The target is a TusA family sulfurtransferase from an Armatimonadota bacterium.

Its sequence is: MTEIKADASLDCKGLLCPKPMVEMFKKMRGLIPGQILEVLSDDELAKKNIPDWCTKTGNEYLGFTEENKLLRFFVKKRA

The binder is an antibody Fv, which starts as: VH: QVQLQESGPGLVKPSETLSLTCTVSGYSITSGAAWNWIRQPFGKGLEWMGYIIYDGSTFFNPSLKNRVTISRDTSKNQFSLKLSSVTAADTAVYYCARLDAPDGLSYWGQGTTVTVSS VL: DIQMTQSPSSLSASVGDRVTITCRASQDIDIVINWYQQKPGKAPKLLIYYMTSLKSGVPSRFSGSGSGTDYTFTISSLQPEDIATYFCQQLGEDSYTFGGGTKLEIK

Backbone model:
């Protein structure tokens, strides 16, 4: 597994759609193109919802890691 | 195709409980999304009342939270609204709608009018 | 709670005109704004999500912009089928507040 270094982190543990996606949008507006946001989640549906969000907003989905039910998603701010 | 349809009584007496059901077809309410109730008094704007999400958790408009209950029947793929202690101010068209991240309220029912009258 | 003040409450314009509708949030924070169209007797229809993104199938004459407390919805060249009431909606921390609506008519 390749370790991805994030420029910012957003903790969405305990949150379910739509709240994480709203917070991701707000956090991404504070990033410059090419910066990477880490999103923490314990919602299995985030595996679908976060890639879908990236497609709809034009941001780059880099994947996720999972350890003990904690999901770490990595999203790159669009150019 | 995802479709939502409201049902319930069109007339409710003051102080009683308004009860509506939304029947969802083409998508399981436990598979994703947030399932909303929105109302619109005649000639006025839209008011978000609350939603139930795919795990059964509920969230309500703070201005209504003491009167609103949202529940679901997953075996019928339905979610329901109860609004207690109604007054004439609760007369409105009531919509159910699906909230998708990131798209917003993309699927709406046709709306049902509920009149609160003696 | 975040309140949304939508202006104007009504607007008349000619076919081909540029139409601008504004929503102002009560708090200075980046919020998510969606825009809806509602034709008489119909449920609202989502046009724009996340400030600027057009819903699939929505004509390109519709656009959204804004930041902070001020958010704008624009129809670049008004068409007869655009007669409707338009609503903004914020997806905020504790509620999903709608603006009061703008009734758009064509002269």
């Amino acid at each position: 597994m390749t370790e991805i270094k994030a420029d910012a982190s957003l903790d969405c543990k305990g949150l379910l759609c739509p709240k994480p996606m709203v917070e991701m949008f707000k956090k991404m507006r504070g990033l410059i193109p090419g910066q990477i946001l880490e999103v923490l989640s314990d919602d299995e549906l985030a595996k679908k919802n976060i890639p879908d969000w990236c497609t709809k907003t034009g941001n780059e989905y880099l994947g996720f890691t999972e350890e003990n039910k904690l999901l770490r998603f990595f999203v790159k701010k669009r150019a | 195709q995802v479709q939502l349809q409201e049902s319930g009584p069109g007339l409710v007496k003051p102080s009683e409980t308004l009860s509506l059901t939304c029947t969802v077809s083409g998508y399981s309410i436990t598979s994703g999304a947030a399932w909303n109730w929105i109302r619109q008094p005649f000639g006025k704007g839209l008011e978000w009342m609350g939603y139930i999400i795919y795990d059964g958790s509920t969230f309500f408009n703070p201005s209504l939270k003491n009167r609103v209950t949202i529940s679901r029947d997953t075996s019928k793929n339905q979610f329901s609204l109860k609004l207690s202690s109604v007054t004439a101010a609760d007369t409105a068209v009531y919509y159910c709608a699906r909230l998708d991240a990131p798209d917003g309220l993309s699927y709406w029912g046709q709306g049902t009018t509920v009149t609160v009258s003696s | 709670d975040i309140q949304m003040t939508q202006s104007p409450s009504s607007l008349s314009a000619s076919v081909g005109d540029r139409v601008t509708i504004t929503c102002r949030a009560s708090q200075d924070i980046d919020i998510v704004i969606n825009w809806y169209q509602q034709k008489p007797g119909k449920a609202p229809k989502l046009l724009i999500y996340y400030m600027t993104s057009l819903k699939s199938g929505v004509p390109s004459r519709f656009s959204g912009s804004g930041s902070g407390t001020d958010y704008t919805f624009t129809i670049s060249s008004l068409q007869p089928e655009d007669i409707a009431t338009y609503f903004c909606q914020q997806l905020g921390e504790d509620s999903y507040t709608f603006g009061g609506g703008t009734k758009l008519e064509i002269k």

The site is mostly helical. The target's helices present a nonpolar surface of P18, M21, V22, F25, L45 and W53, along with polar N49 and T57 and positively charged K19, K26, R29 and K56. Its loops add L16, C17 and D43. Binder residues are marked VH or VL, and numbering runs sequentially along each chain, not by an antibody scheme. All structures and effects on binding here are computed predictions, not measurements.

VL L91, in CDR-L3, rests against the target's V22. Is the VL L91M candidate predicted to be affinity-enhancing, affinity-reducing or neutral? Neutral, so the starting design stays. Methionine only grazes the target's P18 and V22, and VL Y49 loses its hydrogen bond to the backbone of target K56. Neither change appears to matter much.

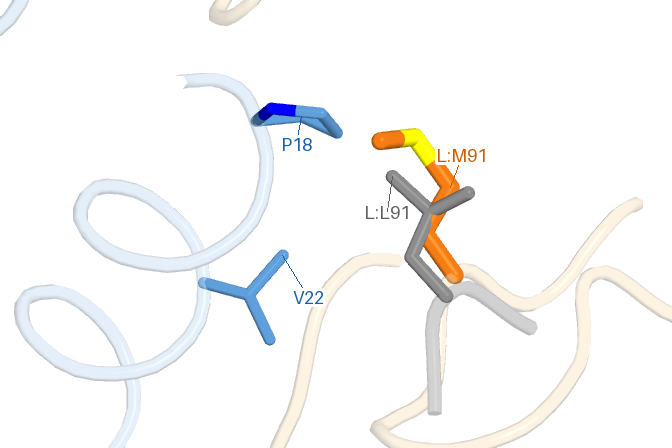
VL L91M beside target P18 and V22, with the old side chain gray, the new one orange and the target's residues blue. Here and below, any dashes link polar atoms that lie close in one sampled model; some don't hold up in repeat predictions, and the text doesn't count them.

Say we put VH Y51D into CDR-H2, replacing a tyrosine that lies against the target's P18. Gain, loss or no real change in predicted binding? Loss. The candidate cannot be placed on the target with confidence, so its contacts are unknown. A short, charged aspartate is probably a poor stand-in for an aromatic ring against proline.

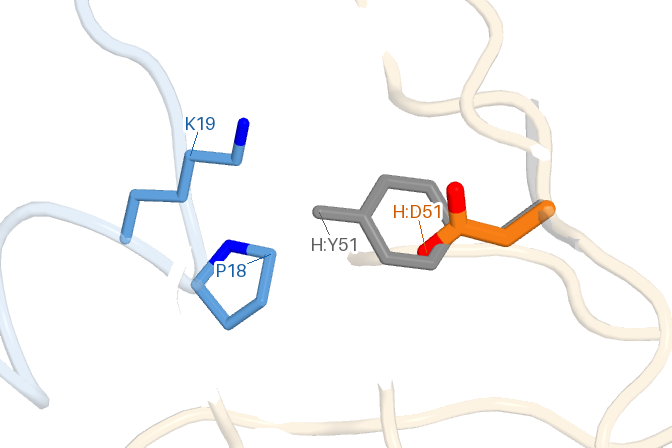
VH Y51D, laid onto the earlier design's pose, with target P18 and K19.

VH Y54, in CDR-H2, contacts the target's L16, C17 and L45 and hydrogen-bonds to its D43. Would VH Y54F disrupt binding? Yes, predicted binding suffers. No reliable pose emerges, but phenylalanine differs only in lacking the hydroxyl, which points to the bond with D43 as the likely cost.

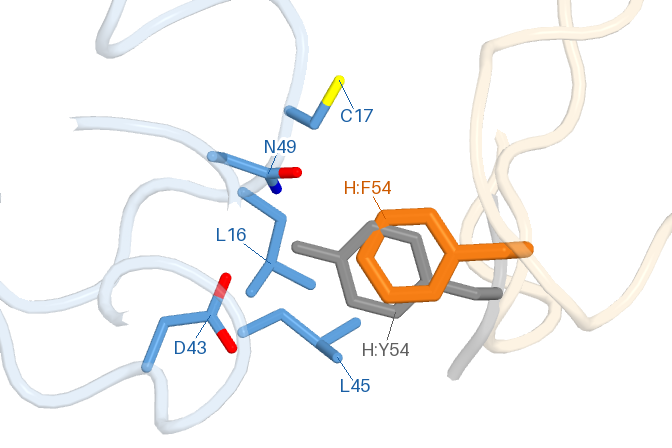
VH Y54F with target L16, C17, D43, L45 and N49.

VL L91I swaps the leucine on the target's V22 for its isomer. Can this candidate out-bind the best design so far? No, it is predicted to tie, and leucine stays. Isoleucine holds the same contact with V22. Together with the methionine result, this suggests that the position accepts various nonpolar side chains of similar size.

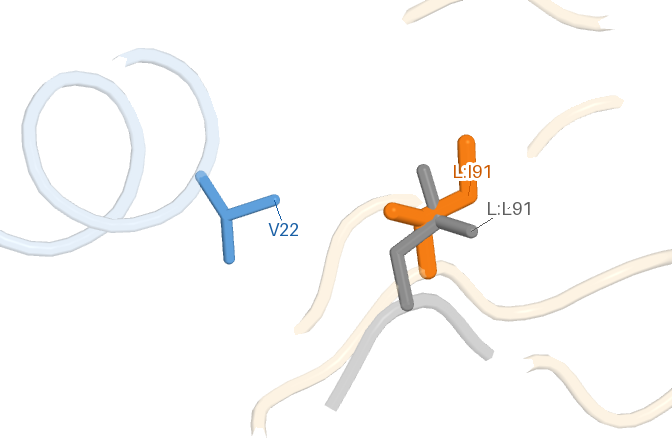
VL L91I with target V22.

VL M51, in CDR-L2, leans on the target's F25. Does VL M51D strengthen binding? Yes, predicted binding strengthens, and this becomes the best design so far. Aspartate still touches F25 and adds a salt bridge to target R29. Nearby, VL Y50 gains a hydrogen bond to target W53, and VL V32 meets target K26. Pairing an acid with the arginine beside this nonpolar patch probably helps, though the neighboring gains may contribute too.

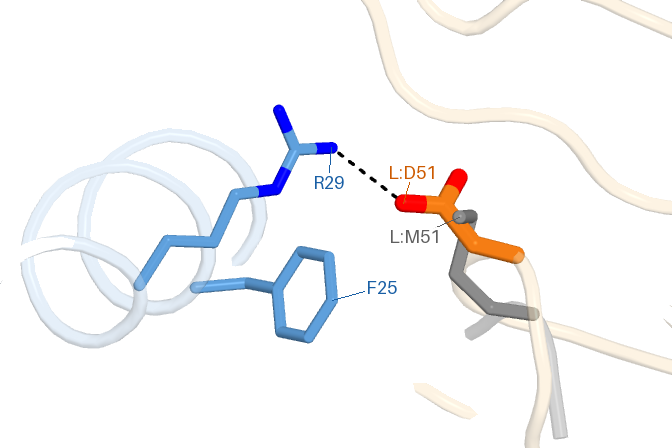
VL M51D with target F25 and R29.

In this updated design, VH Y54 touches the target's L16, C17 and L45 and hydrogen-bonds to both D43 and the C17 backbone. Is VH Y54F expected to enhance affinity here, reduce it or leave it alone? The prediction is reduced affinity. Phenylalanine keeps L16 and L45 but loses the hydrogen bonds and the packing against C17. The ring alone seems insufficient, with the hydroxyl probably anchoring it to the target's loops.

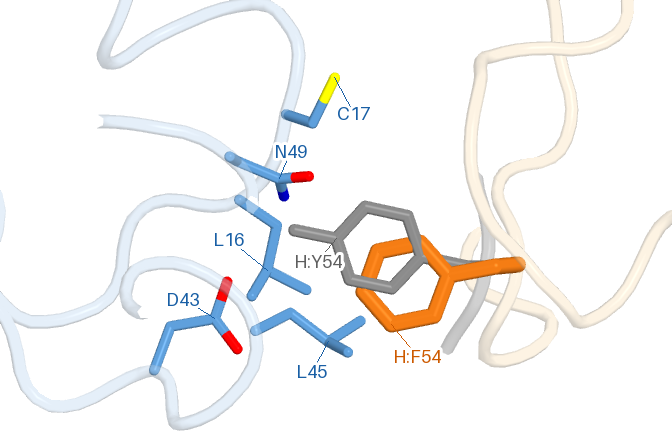
VH Y54F among target L16, C17, D43, L45 and N49.

VL Y50, in CDR-L2, sits against the target's F25, W53 and T57 and hydrogen-bonds to W53. Suppose we introduce VL Y50W: gain, loss or no real change in modelled binding? Loss. Tryptophan reaches target M21 and V22 as well, but gives up the hydrogen bond. Contacts also lapse between VH A34 and target P18, VH P102 and target T57, and VL V32 and target K26. The bigger ring may unsettle the fit across the site.

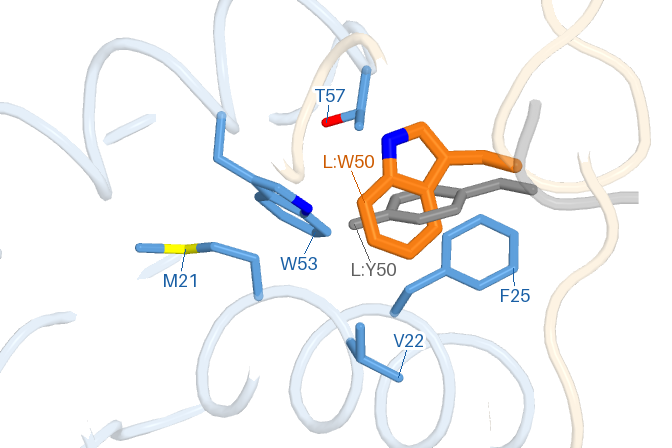
VL Y50W with target M21, V22, F25, W53 and T57.

VH S31, in CDR-H1, only brushes the target's L45. Would VH S31R disrupt binding? No, predicted binding looks undisturbed, and serine stays. Arginine also just brushes L45, while VH Y54 gains packing against target D43. The position is probably too peripheral for the added length and charge to count.

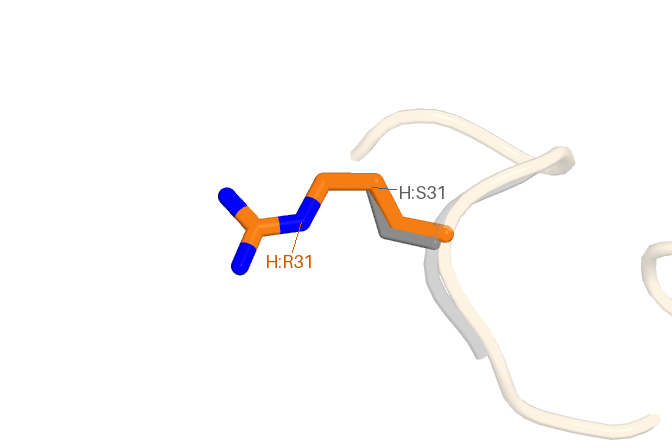
VH S31R, with no target residue close enough to be drawn.

VL I29, in CDR-L1, has no consistent contact with the target. Can the VL I29D candidate out-bind the best design so far? Yes, it is predicted to, and the substitution is carried forward. Aspartate makes only glancing contact with target K26. The backbone of VL E93 gains a hydrogen bond to target K19, while VL Y50 loses its packing against target T57. Extra negative charge near a positive surface may help, but the aspartate forms no salt bridge and the contacts leave the cause uncertain.

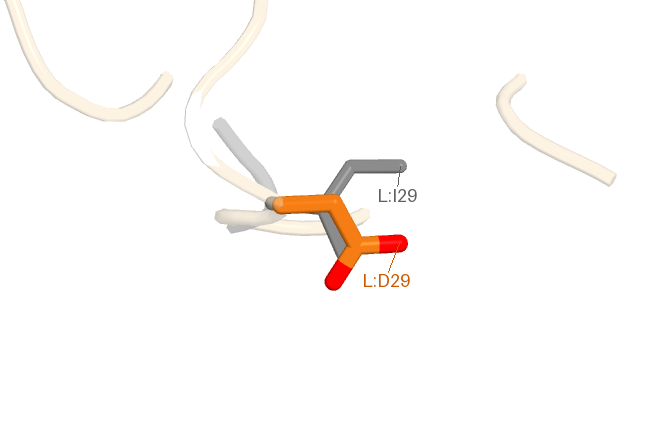
VL I29D, with no target residue near enough to show.

VH I53, in CDR-H2, presses against the target's L16. Does VH I53V strengthen binding? Yes, computed binding improves, making this the best design so far. The smaller valine keeps the L16 contact, and the new bond between VL E93 and target K19 disappears. These contacts do not explain the gain.

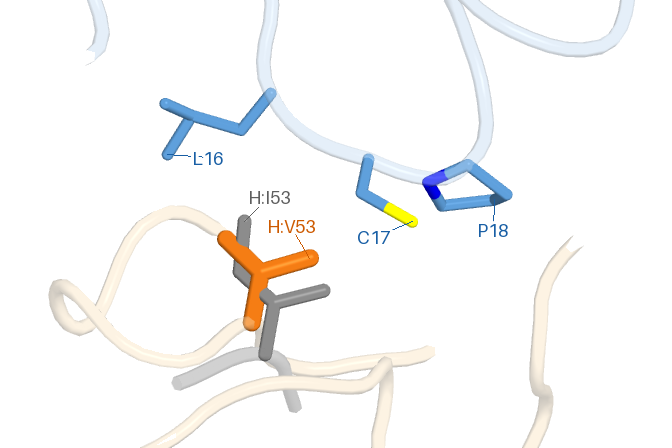
VH I53V with target L16, C17 and P18.

VH S31T adds a methyl group to the serine that skims the target's L45. Is its predicted effect affinity-enhancing, affinity-reducing or neutral? Neutral, and it is not kept. Threonine touches L45 just as lightly, as might be expected at the rim of an interface.

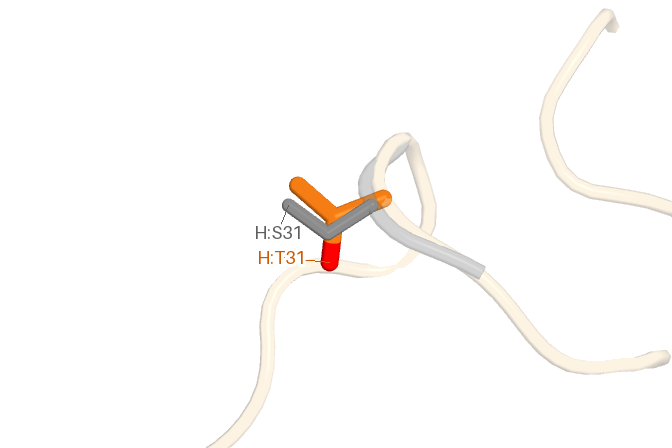
VH S31T, with no target residue within drawing range.

VH Y54 now nestles among the target's L16, C17, D43 and L45, still hydrogen-bonded to D43 and the C17 backbone. Say we make VH Y54E. Gain, loss or no real change in predicted binding? Loss. Glutamate retains L16 and L45, but forfeits the hydrogen bonds and puts a negative charge close to D43. Renewed packing of VH A34 against target P18 does not compensate. As with phenylalanine, the missing bonds probably matter, here compounded by repulsion.

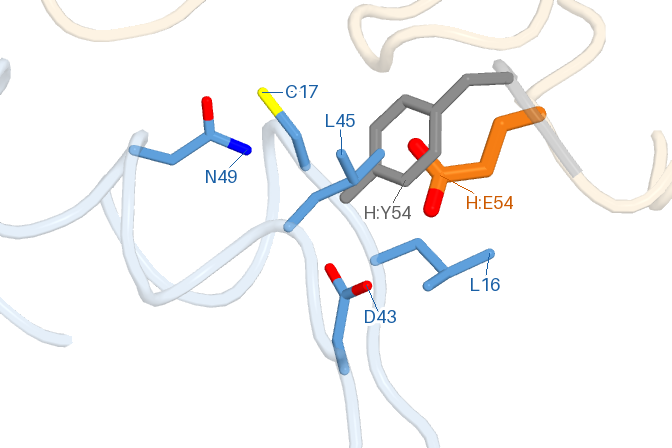
VH Y54E with target L16, C17, D43, L45 and N49.

VL D51 touches the target's F25 and forms a salt bridge with its R29. Would VL D51M, restoring the original residue, disrupt binding? Yes, predicted binding falls sharply. Methionine still meets F25, but the salt bridge goes, as does the hydrogen bond from VL Y50 to target W53. Both arrived with the aspartate and leave with it, suggesting that it pairs with R29 and also helps position the neighboring tyrosine.

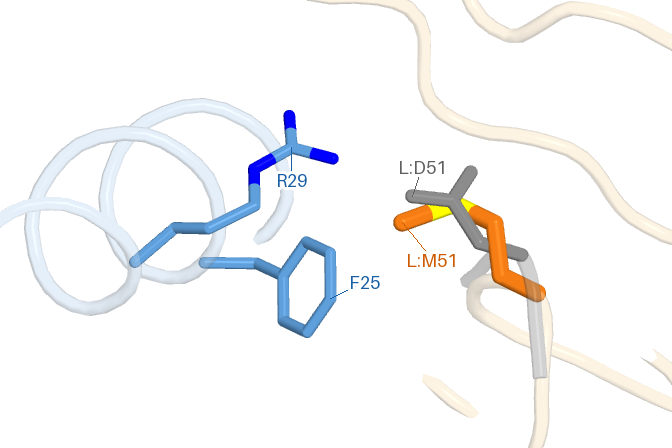
VL D51M with target F25 and R29.

VL Y50 currently lies against the target's F25 and W53 and hydrogen-bonds to the latter. Can the VL Y50F candidate out-bind the best design so far? No, it is predicted to fall far short. Phenylalanine contacts target V22, F25, W53 and T57 but cannot make the hydrogen bond, and VH P102 loses its contact with T57. Both replacements for this tyrosine spread their packing wider yet fare worse, so the bond to W53 seems worth more than added nonpolar contact.

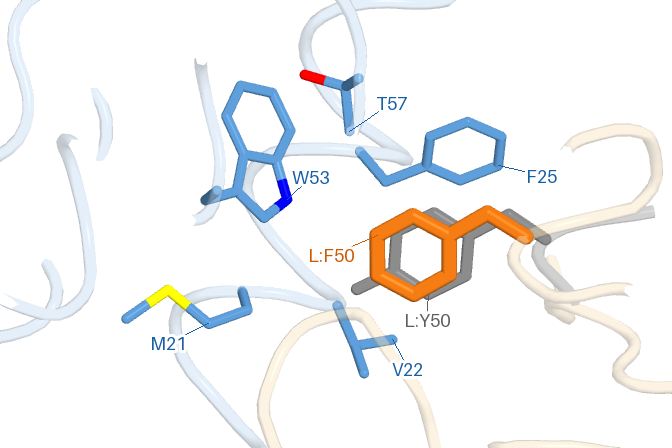
VL Y50F with target M21, V22, F25, W53 and T57.

VH A101, in CDR-H3, tucks against the target's P18 and M21. Does VH A101W strengthen binding? No, modelled binding gets weaker. Tryptophan keeps those contacts, reaches target C17 and N49, and hydrogen-bonds through its backbone to target K56. The contacts alone do not account for the decline, though fitting so large a ring into an alanine's space may cause strain.

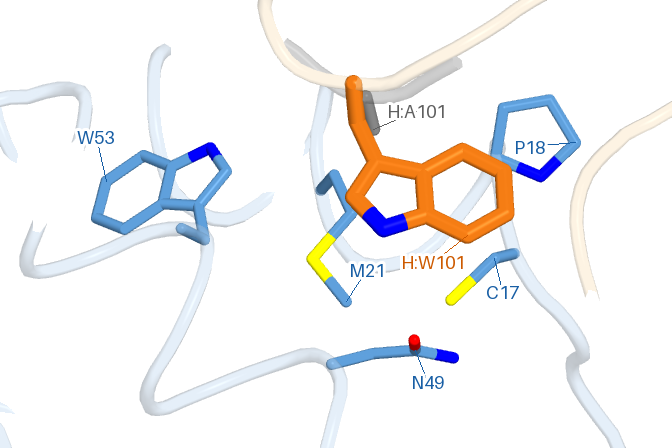
VH A101W with target C17, P18, M21, N49 and W53.

VH A34, in CDR-H1, makes only faint contact with the target's P18 in the best design so far. Is VH A34L expected to be affinity-enhancing, affinity-reducing or neutral? Strongly affinity-reducing, by the prediction. Leucine settles against P18, and VL D94 gains a salt bridge to target K19, but VH Y51 loses its packing against P18 and VH F59 its packing against K19. The added bulk probably displaces these aromatic residues from their partners.

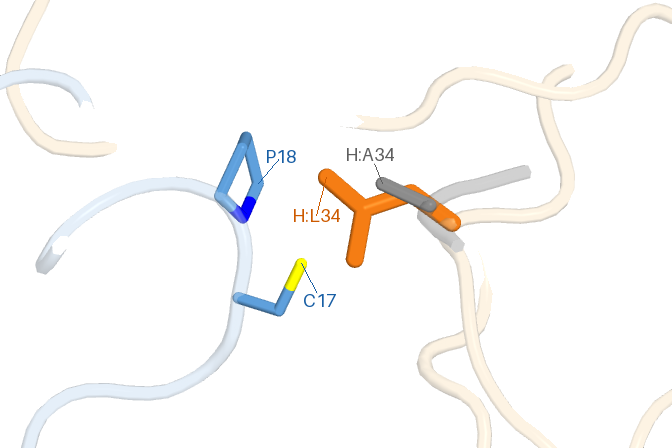
VH A34L with target C17 and P18.

VH F59, in CDR-H2, lies against the target's K19. If we introduce VH F59L, is there a gain, a loss or no real change in computed binding? No real change, so phenylalanine stays. Leucine hardly reaches K19, which suggests that this contact is dispensable and that its loss is not the main trouble with VH A34L.

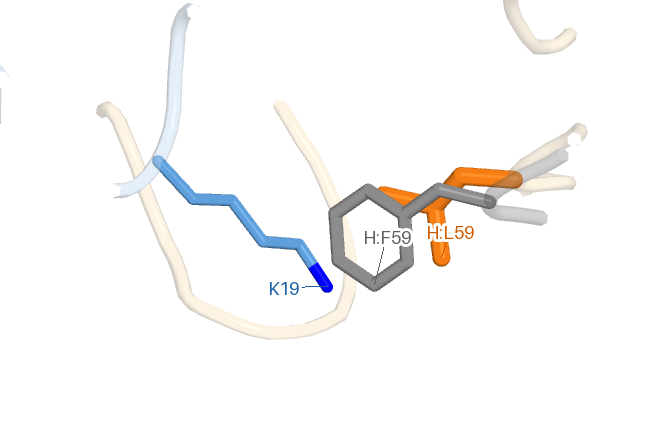
VH F59L with target K19.

VH S31A removes the hydroxyl from the serine that grazes the target's L45. Would it disrupt binding? No, predicted binding looks unaffected, and the best design so far stands. Alanine makes the same slight contact. Like arginine and threonine here, it seems to have little of the target to engage.

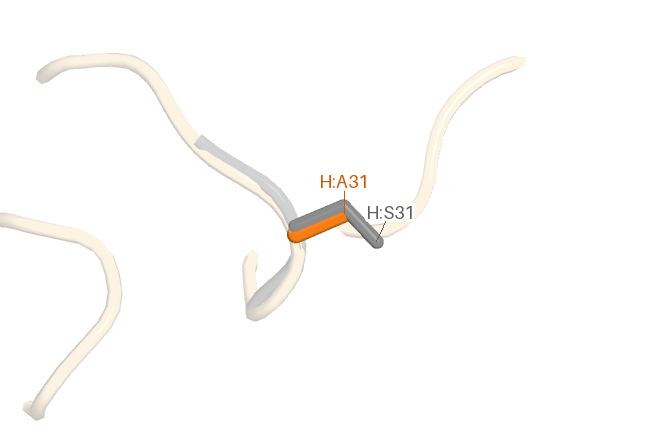
VH S31A, with no target residue close enough to appear.

The best design overall carries VL M51D, VL I29D and VH I53V. It is predicted to bind far better than the starting design, and its interface is modelled with confidence.

Its sequence is: VH: QVQLQESGPGLVKPSETLSLTCTVSGYSITSGAAWNWIRQPFGKGLEWMGYIVYDGSTFFNPSLKNRVTISRDTSKNQFSLKLSSVTAADTAVYYCARLDAPDGLSYWGQGTTVTVSS VL: DIQMTQSPSSLSASVGDRVTITCRASQDDDIVINWYQQKPGKAPKLLIYYDTSLKSGVPSRFSGSGSGTDYTFTISSLQPEDIATYFCQQLGEDSYTFGGGTKLEIK

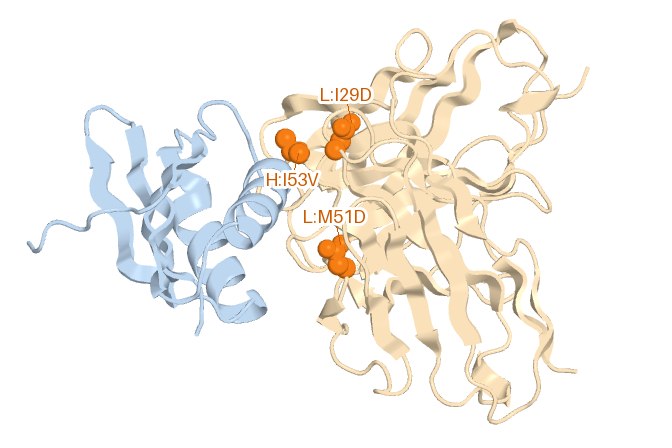
The whole final complex, with the target pale blue, the binder pale orange and the side chains that differ from the start as orange spheres.

Against this target, the predictions favor tyrosines that both pack and hydrogen-bond. VH Y54 covers the target's L16 and L45 while bonding to D43 and the C17 backbone, and VL Y50 lies on the target's F25 and W53 while bonding to W53. They also favor acids facing the target's K26 and R29. The clearest case is VL D51, which joins VL D30 in pairing with R29, while VL D29 helps for less certain reasons. VH D103 pairs with target K56, though its importance is untested.

Around the target's P18, the predictions favor keeping the ring of VH Y51 and the small side chains of VH A34 and VH A101. Against target L16, they prefer VH V53 to isoleucine. There is more freedom at VL L91 and VH F59, which tolerate the nonpolar replacements tried, and at VH S31, which tolerates quite different side chains.

The changes they disfavor are replacing either hydrogen-bonding tyrosine, even with another aromatic residue, placing an acid beside target D43 or in place of VH Y51, giving up the aspartate at VL position 51, and crowding target P18. A side chain that touches more of this target does not necessarily improve predicted binding.